Student: The target is a TrbG/VirB9 family P-type conjugative transfer protein from Ferrovum.

Target sequence: MFPWSGVMAMGWARAGWCLCALLLTQAADSDPVGPTRTQVQVYDSEVPTEILTVPGVPTDLQLAPHEKITGLALGDTLQWRVEELPGHLFLKPLRPDLFTAGTLVTNLRVYSLVLRSTTPQGPWVMRVRWILDEEKSLSSPSGKTIHLFSLIPRRVHTHYTIKGDAEFRPLEVFDDGRFTWIDMGHPQVLPAVFMVDAEGSRLVNYLLHPPYFVVQRLMPRFLLKLGGTEVEVINPDYGKSSEAQGEVPEQKP

Starting minibinder: SSPAVDALEEELIRTFRRDPEEQARQIRRKLKELRASGDDSEEAKEKRALLIAAIMAHVEAMELRNQ

Structure prediction before any mutation:
């Protein structure tokens, strides 16, 4: 049972309701398709509602006008953003190819949810509504309380070689197939990052998420430089997409 | 997955829901311990991948909030 029906403790409500505006800005940039991305489902206590979502788009689970959320349990709370508003539950995945199950409890009924995330080209929806009949929805979907938690598949590649001895030597380097993460461990040092490839060496920008640097690309080789000292990092698997990089089995969309 | 990996995932989910900053510190501590141990077992590799995935999800969630 969740004591946080107001969702302000989830951090999305730090500036009131700005999260919805920020999410809508992200959704506009993701090029969502057509106004028909509304799922209408007849409520059935024996049938979970499967919802396809996409990163960048908050999916609006619209409840009945007087229906109030009293609890929410998701199997994965790390890769799914959740915001409650009166009569609405917004869900957004952080990346594609996610799966989790959940239970939404209201003052009127229990909803069993199966959440999946896909790519912008997939059959994701912006909105879910249920056709409700109080005579047919007097029981929970399963007749019992369900606690469902599932492992979230995530591509992680950690096979990097770090060469050099410096106080800013990374503790670890890894990637998710698109961005390079550098665990600096040492919060006070901001070396420059130079990507080295067949075209030469050039300075690259990075995001700061202490203790991490996040470079928004994969690199075959890069240098960390500060003063006259440098550390070299090599991705020996660069250019090998599926068989050599993943520590988690590759998933099809 | 092994019972130990499943237990770790459940702990990470619970801690994140309660205190995301504490979860981030916990992840870093566990990663440091795994690195120091030199354990190359499949279980240790699975734990490491899970911990790294959790860190990535945490940082990406903070990025989306700040946009």
């Amino acid at each position: 049972m969740f004591p946080w029906s107001g969702v302000m403790a989830m951090g999305w409500a730090r500036a009131g309701w700005c999260l919805c505006a920020l999410l809508l800005t992200q959704a506009a940039d993701s090029d969502p398709v057509g106004p028909t991305r509304t799922q209408v489902q007849v409520y059935d206590s024996e049938v979970p509602t499967e919802i396809l979502t996409v990163p960048g788009v908050p999916t609006d689970l619209q409840l009945a006008p007087h229906e109030k959320i009293t609890g929410l349990a998701l199997g994965d709370t790390l890769q799914w953003r959740v915001e409650e508003l009166p009569g609405h539950l917004f869900l957004k995945p952080l990346r594609p190819d996610l799966f989790t199950a959940g239970t939404l409890v209201t003052n009127l009924r229990v909803y069993s949810l199966v959440l999946r995330s896909t790519t912008p080209q997939g059959p994701w929806v912006m909105r879910v509504r249920w056709i409700l009949d109080e005579e047919k929805s007097l029981s929970s979907p399963s007749g019992k309380t369900i606690h469902l938690f599932s492992l979230i598949p995530r591509r992680v590649h950690t096979h990097y070689t770090i060469k050099g001895d410096a106080e800013f030597r990374p503790l670890e380097v890894f990637d998710d197939g698109r961005f390079t993460w550098i665990d600096m461990g040492h919060p006070q040092v901001l070396p420059a990052v130079f990507m080295v490839d067949a075209e030469g060496s050039r300075l690259v920008n990075y995001l700061l998420h202490p203790p991490y640097f996040v470079v928004q690309r994969l690199m075959p080789r890069f240098l960390l430089k500060l003063g006259g000292t440098e550390v070299e990092v090599i991705n020996p698997d660069y250019g090998k997409s599926s068989e050599a990089q993943g520590e988690v089995p590759e998933q099809k969309p | 997955s092994s019972p130990a990996v499943d237990a770790l995932e459940e702990e990470l989910i619970r801690t994140f829901r309660r205190d995301p900053e504490e979860q981030a510190r916990q992840i870093r501590r566990k990663l440091k311990e795994l690195r120091a141990s030199g354990d190359d077992s499949e279980e240790a590799k699975e734990k490491r991948a899970l911990l790294i995935a959790a860190i990535m999800a945490h940082v990406e969630a903070m990025e989306l909030r700040n946009q």

All structures and effects here come from computed predictions, not measurements.

The first trial is D6P/R28F/V59D in the binder. D6 has no steady contact, R28 meets target D183, P211 and Y212, and V59 rests against target W181 and H209. Is this predicted to be a weaker binder?

Tutor: Yes, far weaker, with no reliable bound arrangement. Losing the salt bridge to D183, putting charge against W181 or straining helix 1 with proline could each contribute.

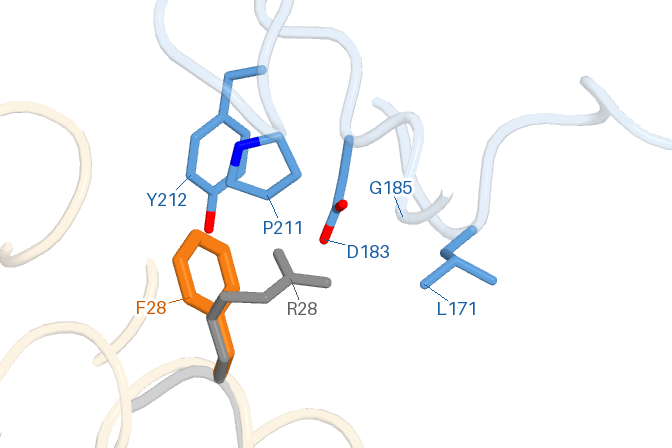
R28F is overlaid on the earlier pose near target D183, P211 and Y212, with the old side chain gray, the new orange and target residues blue. Throughout, dashed lines are the polar contacts of just the one model drawn; the text counts only contacts that most of the models share.

Student: A54, in helix 3, has no steady target contact. How would you characterise the impact of A54E?

Tutor: The modelled bound state is greatly destabilised, and no clear pose emerges. The contacts don't explain why.

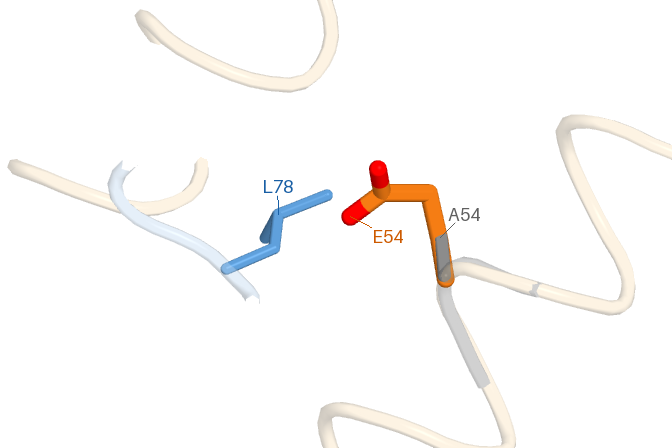
A54E is overlaid on the earlier pose, with target L78.

Student: E63 touches and hydrogen-bonds to target H209. If the parent sequence, our best so far, acquires E63P, which way would binding move?

Tutor: Probably nowhere; the prediction stays about flat, so the mutation is left out. The binder shifts, with P63 grazing target L138 and binder E60 settling against it. That hydrogen bond seems dispensable.

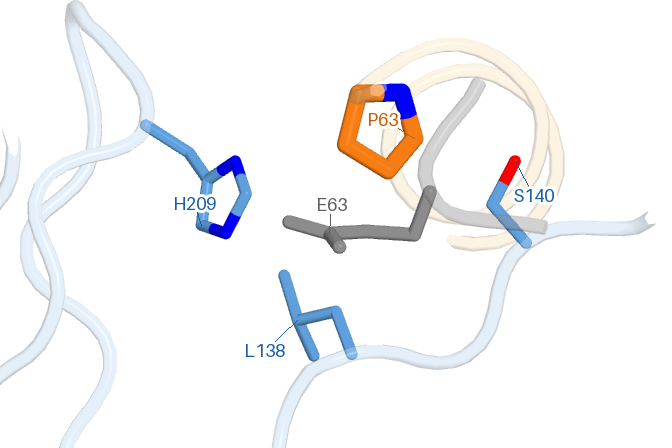
E63P is shown with target L138, S140 and H209.

Student: M56, in helix 3, lies against target R154, F174, D175, D176 and W181. Would one anticipate M56V to bind less well?

Tutor: No, better binding is predicted, and it joins the parent sequence. V56 touches only W181, but the pose shifts and binder I55 gains target F174 and W181. A shorter hydrophobic side chain may let the helix sit better against these rings.

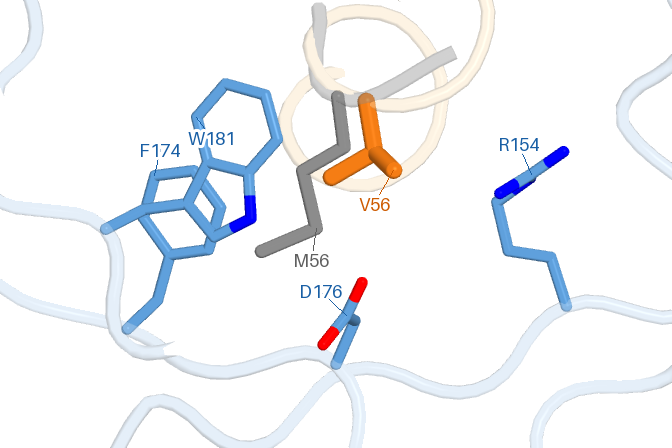
M56V is shown with target R154, F174, D176 and W181.

Student: A53 touches target R154. Quick check on A53R: gain, loss or wash?

Tutor: A predicted loss. R53 reaches target R154 and V156, but the binder moves and its R28 loses a hydrogen bond to target Y212. In this background, fitting arginine may cost more than it adds.

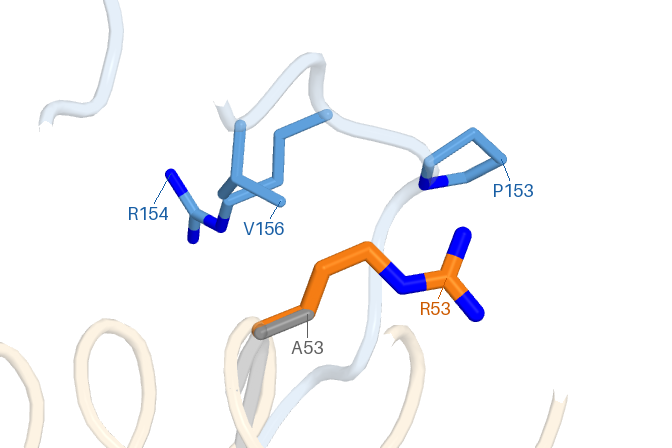
A53R is shown with target P153, R154 and V156.

Student: R65, late in helix 3, only brushes target L148. Would R65L be a step backward?

Tutor: More like standing still in the prediction, so the parent sequence stays. The pose shifts and L65 finds no steady partner, suggesting little is at stake there in this arrangement.

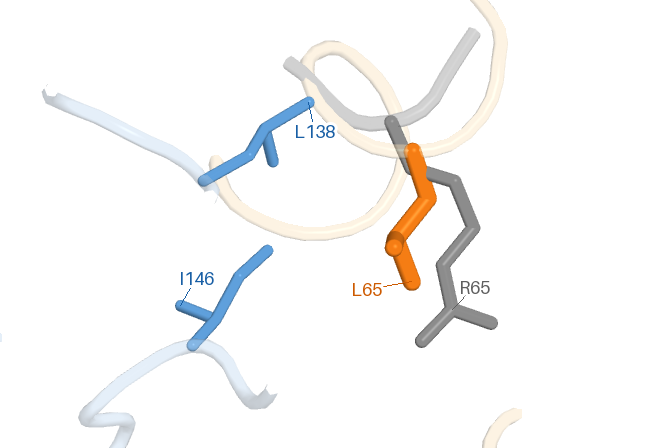
R65L is shown with target L138 and I146.

Student: H58 hardly reaches target F149. Might H58W make this a weaker binder?

Tutor: Yes, much weaker by prediction, with no dependable placement. The larger ring may not fit, though so slight a contact offers little evidence.

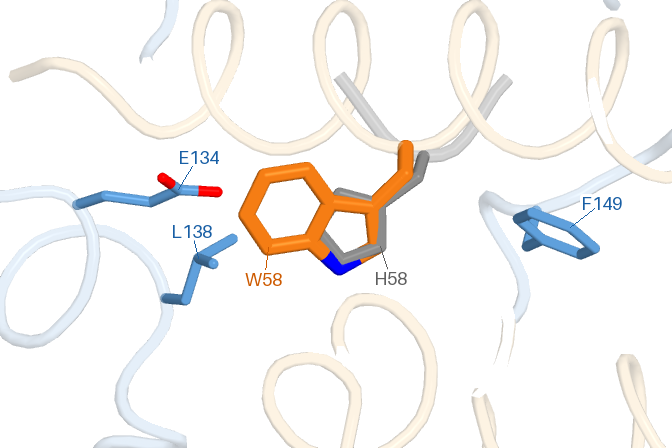
H58W is overlaid on the earlier pose near target E134, L138 and F149.

Student: I55 nestles against target F174, W181 and Y212, while E63 bonds to target H209. What does I55W/E63L do to the bound state?

Tutor: It is severely destabilised in the model, leaving no convincing pose. Since position 63 tolerates proline, I suspect tryptophan crowds the aromatic patch, but neither mutation is tested alone.

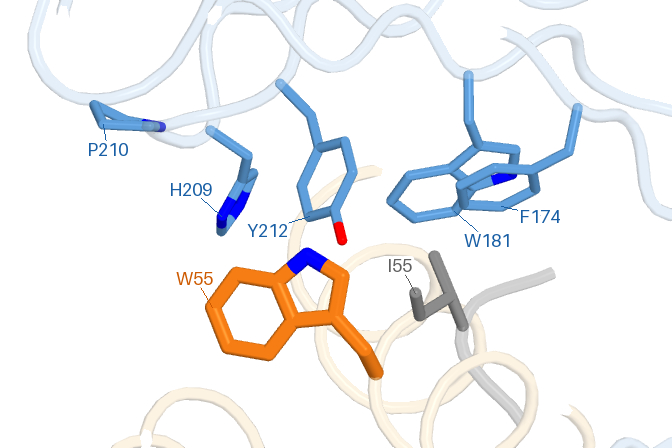
I55W is shown with target F174, W181, H209 and Y212.

Student: V59 sits against target W181 and H209, and L64 has no steady partner. Where would V59L/L64M move binding?

Tutor: Sharply downward, the prediction says, with no trustworthy complex. The space at 59 may be too tight for leucine, although L64M could share the blame.

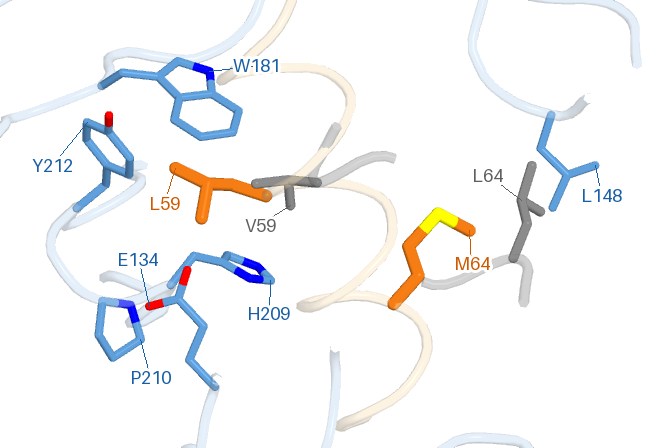
V59L/L64M is overlaid on the earlier pose near target L148, W181 and H209.

Student: R48, in helix 3, forms a salt bridge with target E172. Should we expect R48H to bind less well?

Tutor: No, better binding is expected, and the mutation is carried forward. In a shifted pose, H48 hydrogen-bonds to E172 and leans on target T158. The compact ring seems to keep a polar link while adding packing.

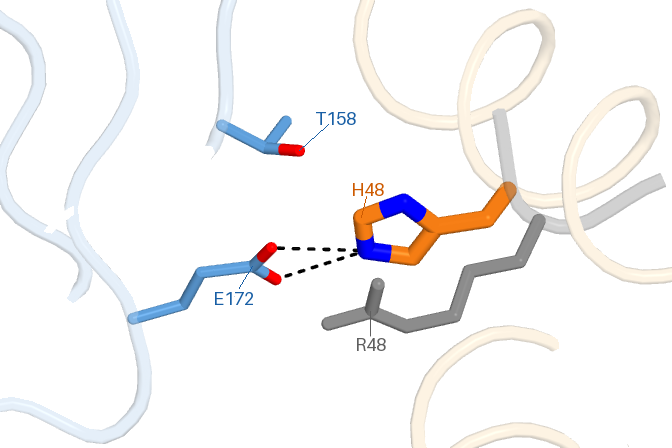
R48H is shown with target T158 and E172.

Student: H48D replaces that histidine and its contacts with target T158 and E172. Gain, loss or wash?

Tutor: A large computed loss. D48 holds neither partner, and although binder E60 picks up target L138, binder R35 loses its salt bridge to target D183. Repulsion between aspartate and E172 plausibly drives the shift.

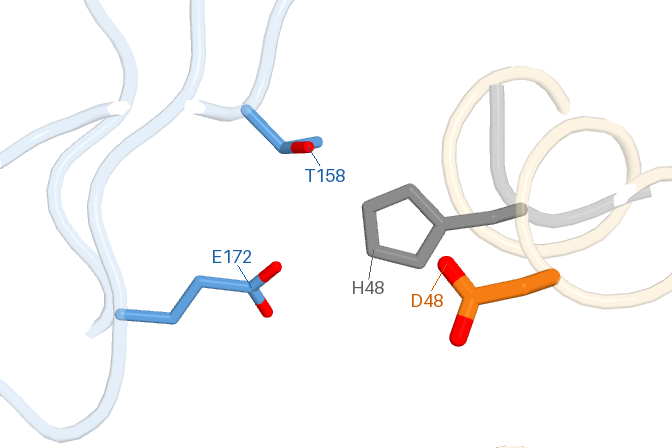
H48D is shown with target T158 and E172.

Student: F16, in helix 1, contacts target F149, and V56 contacts target W181. Would F16M/V56G be a step backward?

Tutor: Yes, predicted binding worsens greatly, and the binder cannot be placed reliably. Glycine offers W181 no side chain and tends to loosen helices, so shrinking 56 probably has a limit. Losing the ring at 16 may also matter.

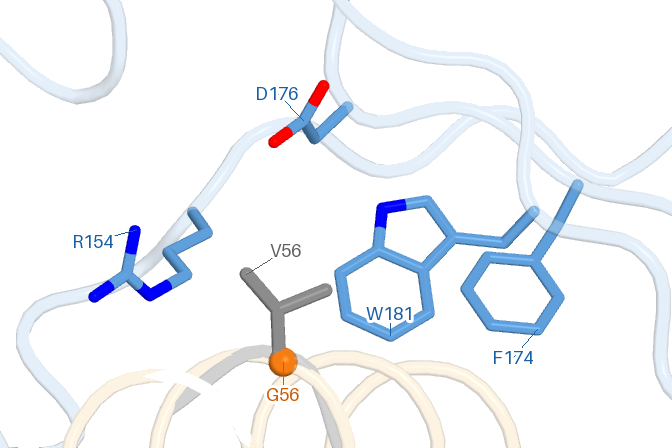
V56G is overlaid on the earlier pose near target F174, D176 and W181.

Student: H48 still engages target T158 and E172, while A53 now skims target L151 and V156. Does H48N/A53W make a weaker binder?

Tutor: Yes, far weaker in the model. W53 spreads over target F149, I152, R154 and V156 and hydrogen-bonds to the backbone of target P153. Yet N48 has no steady contact, binder F16 leaves F149, and binder R35 loses target D183. The new packing may come at the expense of the wider fit, though either mutation could be responsible.

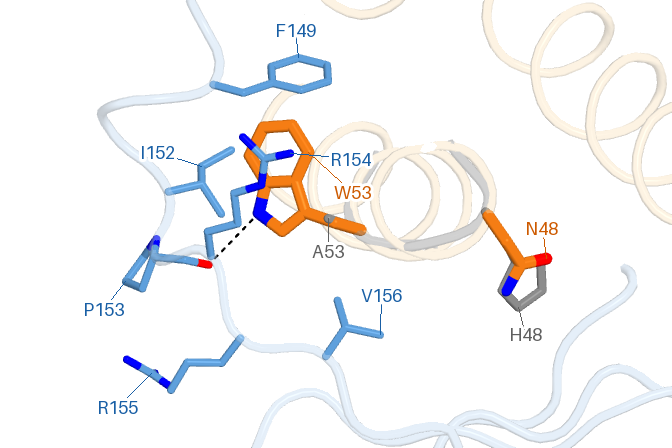
H48N/A53W is shown with target F149, I152, P153, R154 and V156.

Student: A53R/Q67R changes that same lightly touching alanine and the binder's last residue, which has no steady contact. How does the bound state respond?

Tutor: It is predicted to be stabilised, and both mutations enter the parent sequence. The pose shifts, R53 lies along target R154 and V156, and R67 just grazes target S139. A53R alone fares worse in the earlier background, so the difference may come from H48, R67 or both.

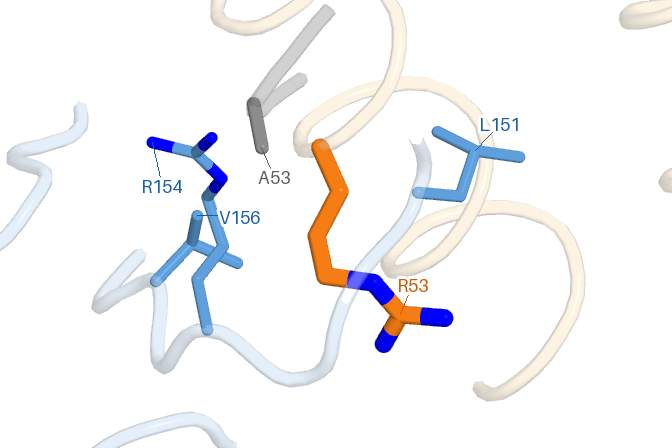
A53R is shown with target L151, R154 and V156.

Student: I52 rests on target V156, T158 and F174. If the parent sequence acquires I52K, which way does binding go?

Tutor: Steeply downward, by prediction. K52 keeps those partners and forms a salt bridge with target E172, and other contacts appear as the pose shifts. However, binder R28 loses its bonds to target D183 and Y212, and binder H48 leaves T158. A charge at this largely hydrophobic spot may pull the binder away from more valuable interactions.

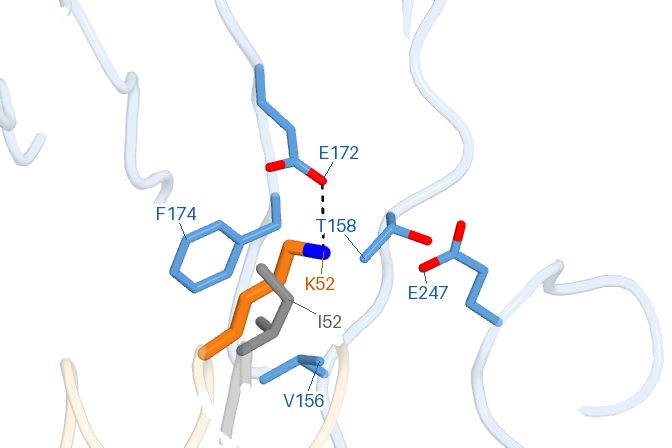
I52K is shown with target V156, T158, E172 and F174.

Student: I52L/R65L/R67Q changes that same isoleucine, along with R65, now without a steady contact, and R67, which brushes target S139. Would one anticipate poorer binding?

Tutor: No, better binding is predicted, and all three are kept. L52 meets target V156, E172 and F174, L65 meets target L148, and Q67 has no steady partner. In the shifted pose, binder R53 hydrogen-bonds to the backbone of target L151, and binder V56 takes over F174 from I55. Binder R28 loses its hydrogen bond to target Y212, and H48 its contact with target T158. Better hydrophobic fit may outweigh those losses, but no single mutation can take the credit.

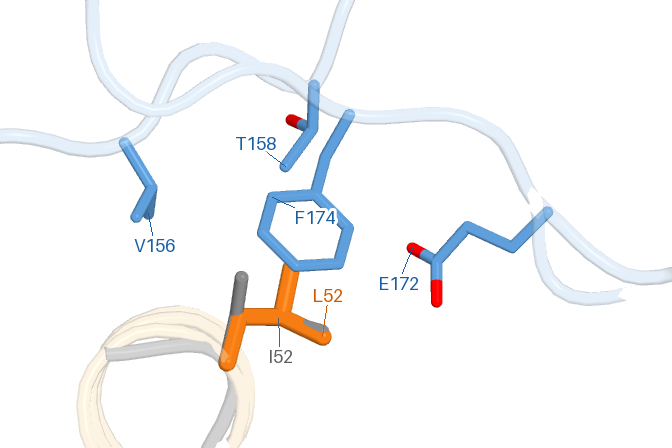
I52L is shown with target V156, T158, E172 and F174.

Student: Which design comes out best overall?

Tutor: The one carrying R48H/I52L/A53R/M56V/R65L. It ranks far above the start, and its interface is confidently predicted.

Final sequence: SSPAVDALEEELIRTFRRDPEEQARQIRRKLKELRASGDDSEEAKEKHALLLRAIVAHVEAMELLNQ

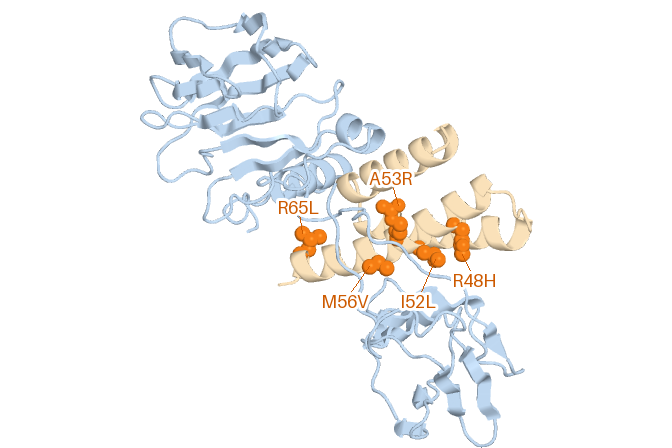
The final complex has the target pale blue, the binder pale orange and side chains differing from the start as orange spheres.

Student: So what does this target want from a binder?

Tutor: The predictions favor modestly sized hydrophobic side chains along helix 3: L52, I55, V56 and V59 together cover target V156, F174, W181, H209 and Y212. The target loop bearing L148, F149 and L151 offers a second surface, met by binder residues including I13, F16, L50, L64 and L65.

Around that packing, they favor partners for the target's acids. Binder R28 and R35 form salt bridges with target D183, while R35 and H48 engage target E172. Binder R53 bonds to the target backbone at L151 and I152, though its value seems to depend on the surrounding sequence.

They argue against acid at 48 or 54, lysine at 52 and tryptophan at 58. Less certainly, because these come with other mutations, they disfavor tryptophan at 53 or 55, glycine at 56, charge or extra bulk at 59, and replacing R28. Overall, they favor a helix that fits as a whole over extra contacts from any one side chain.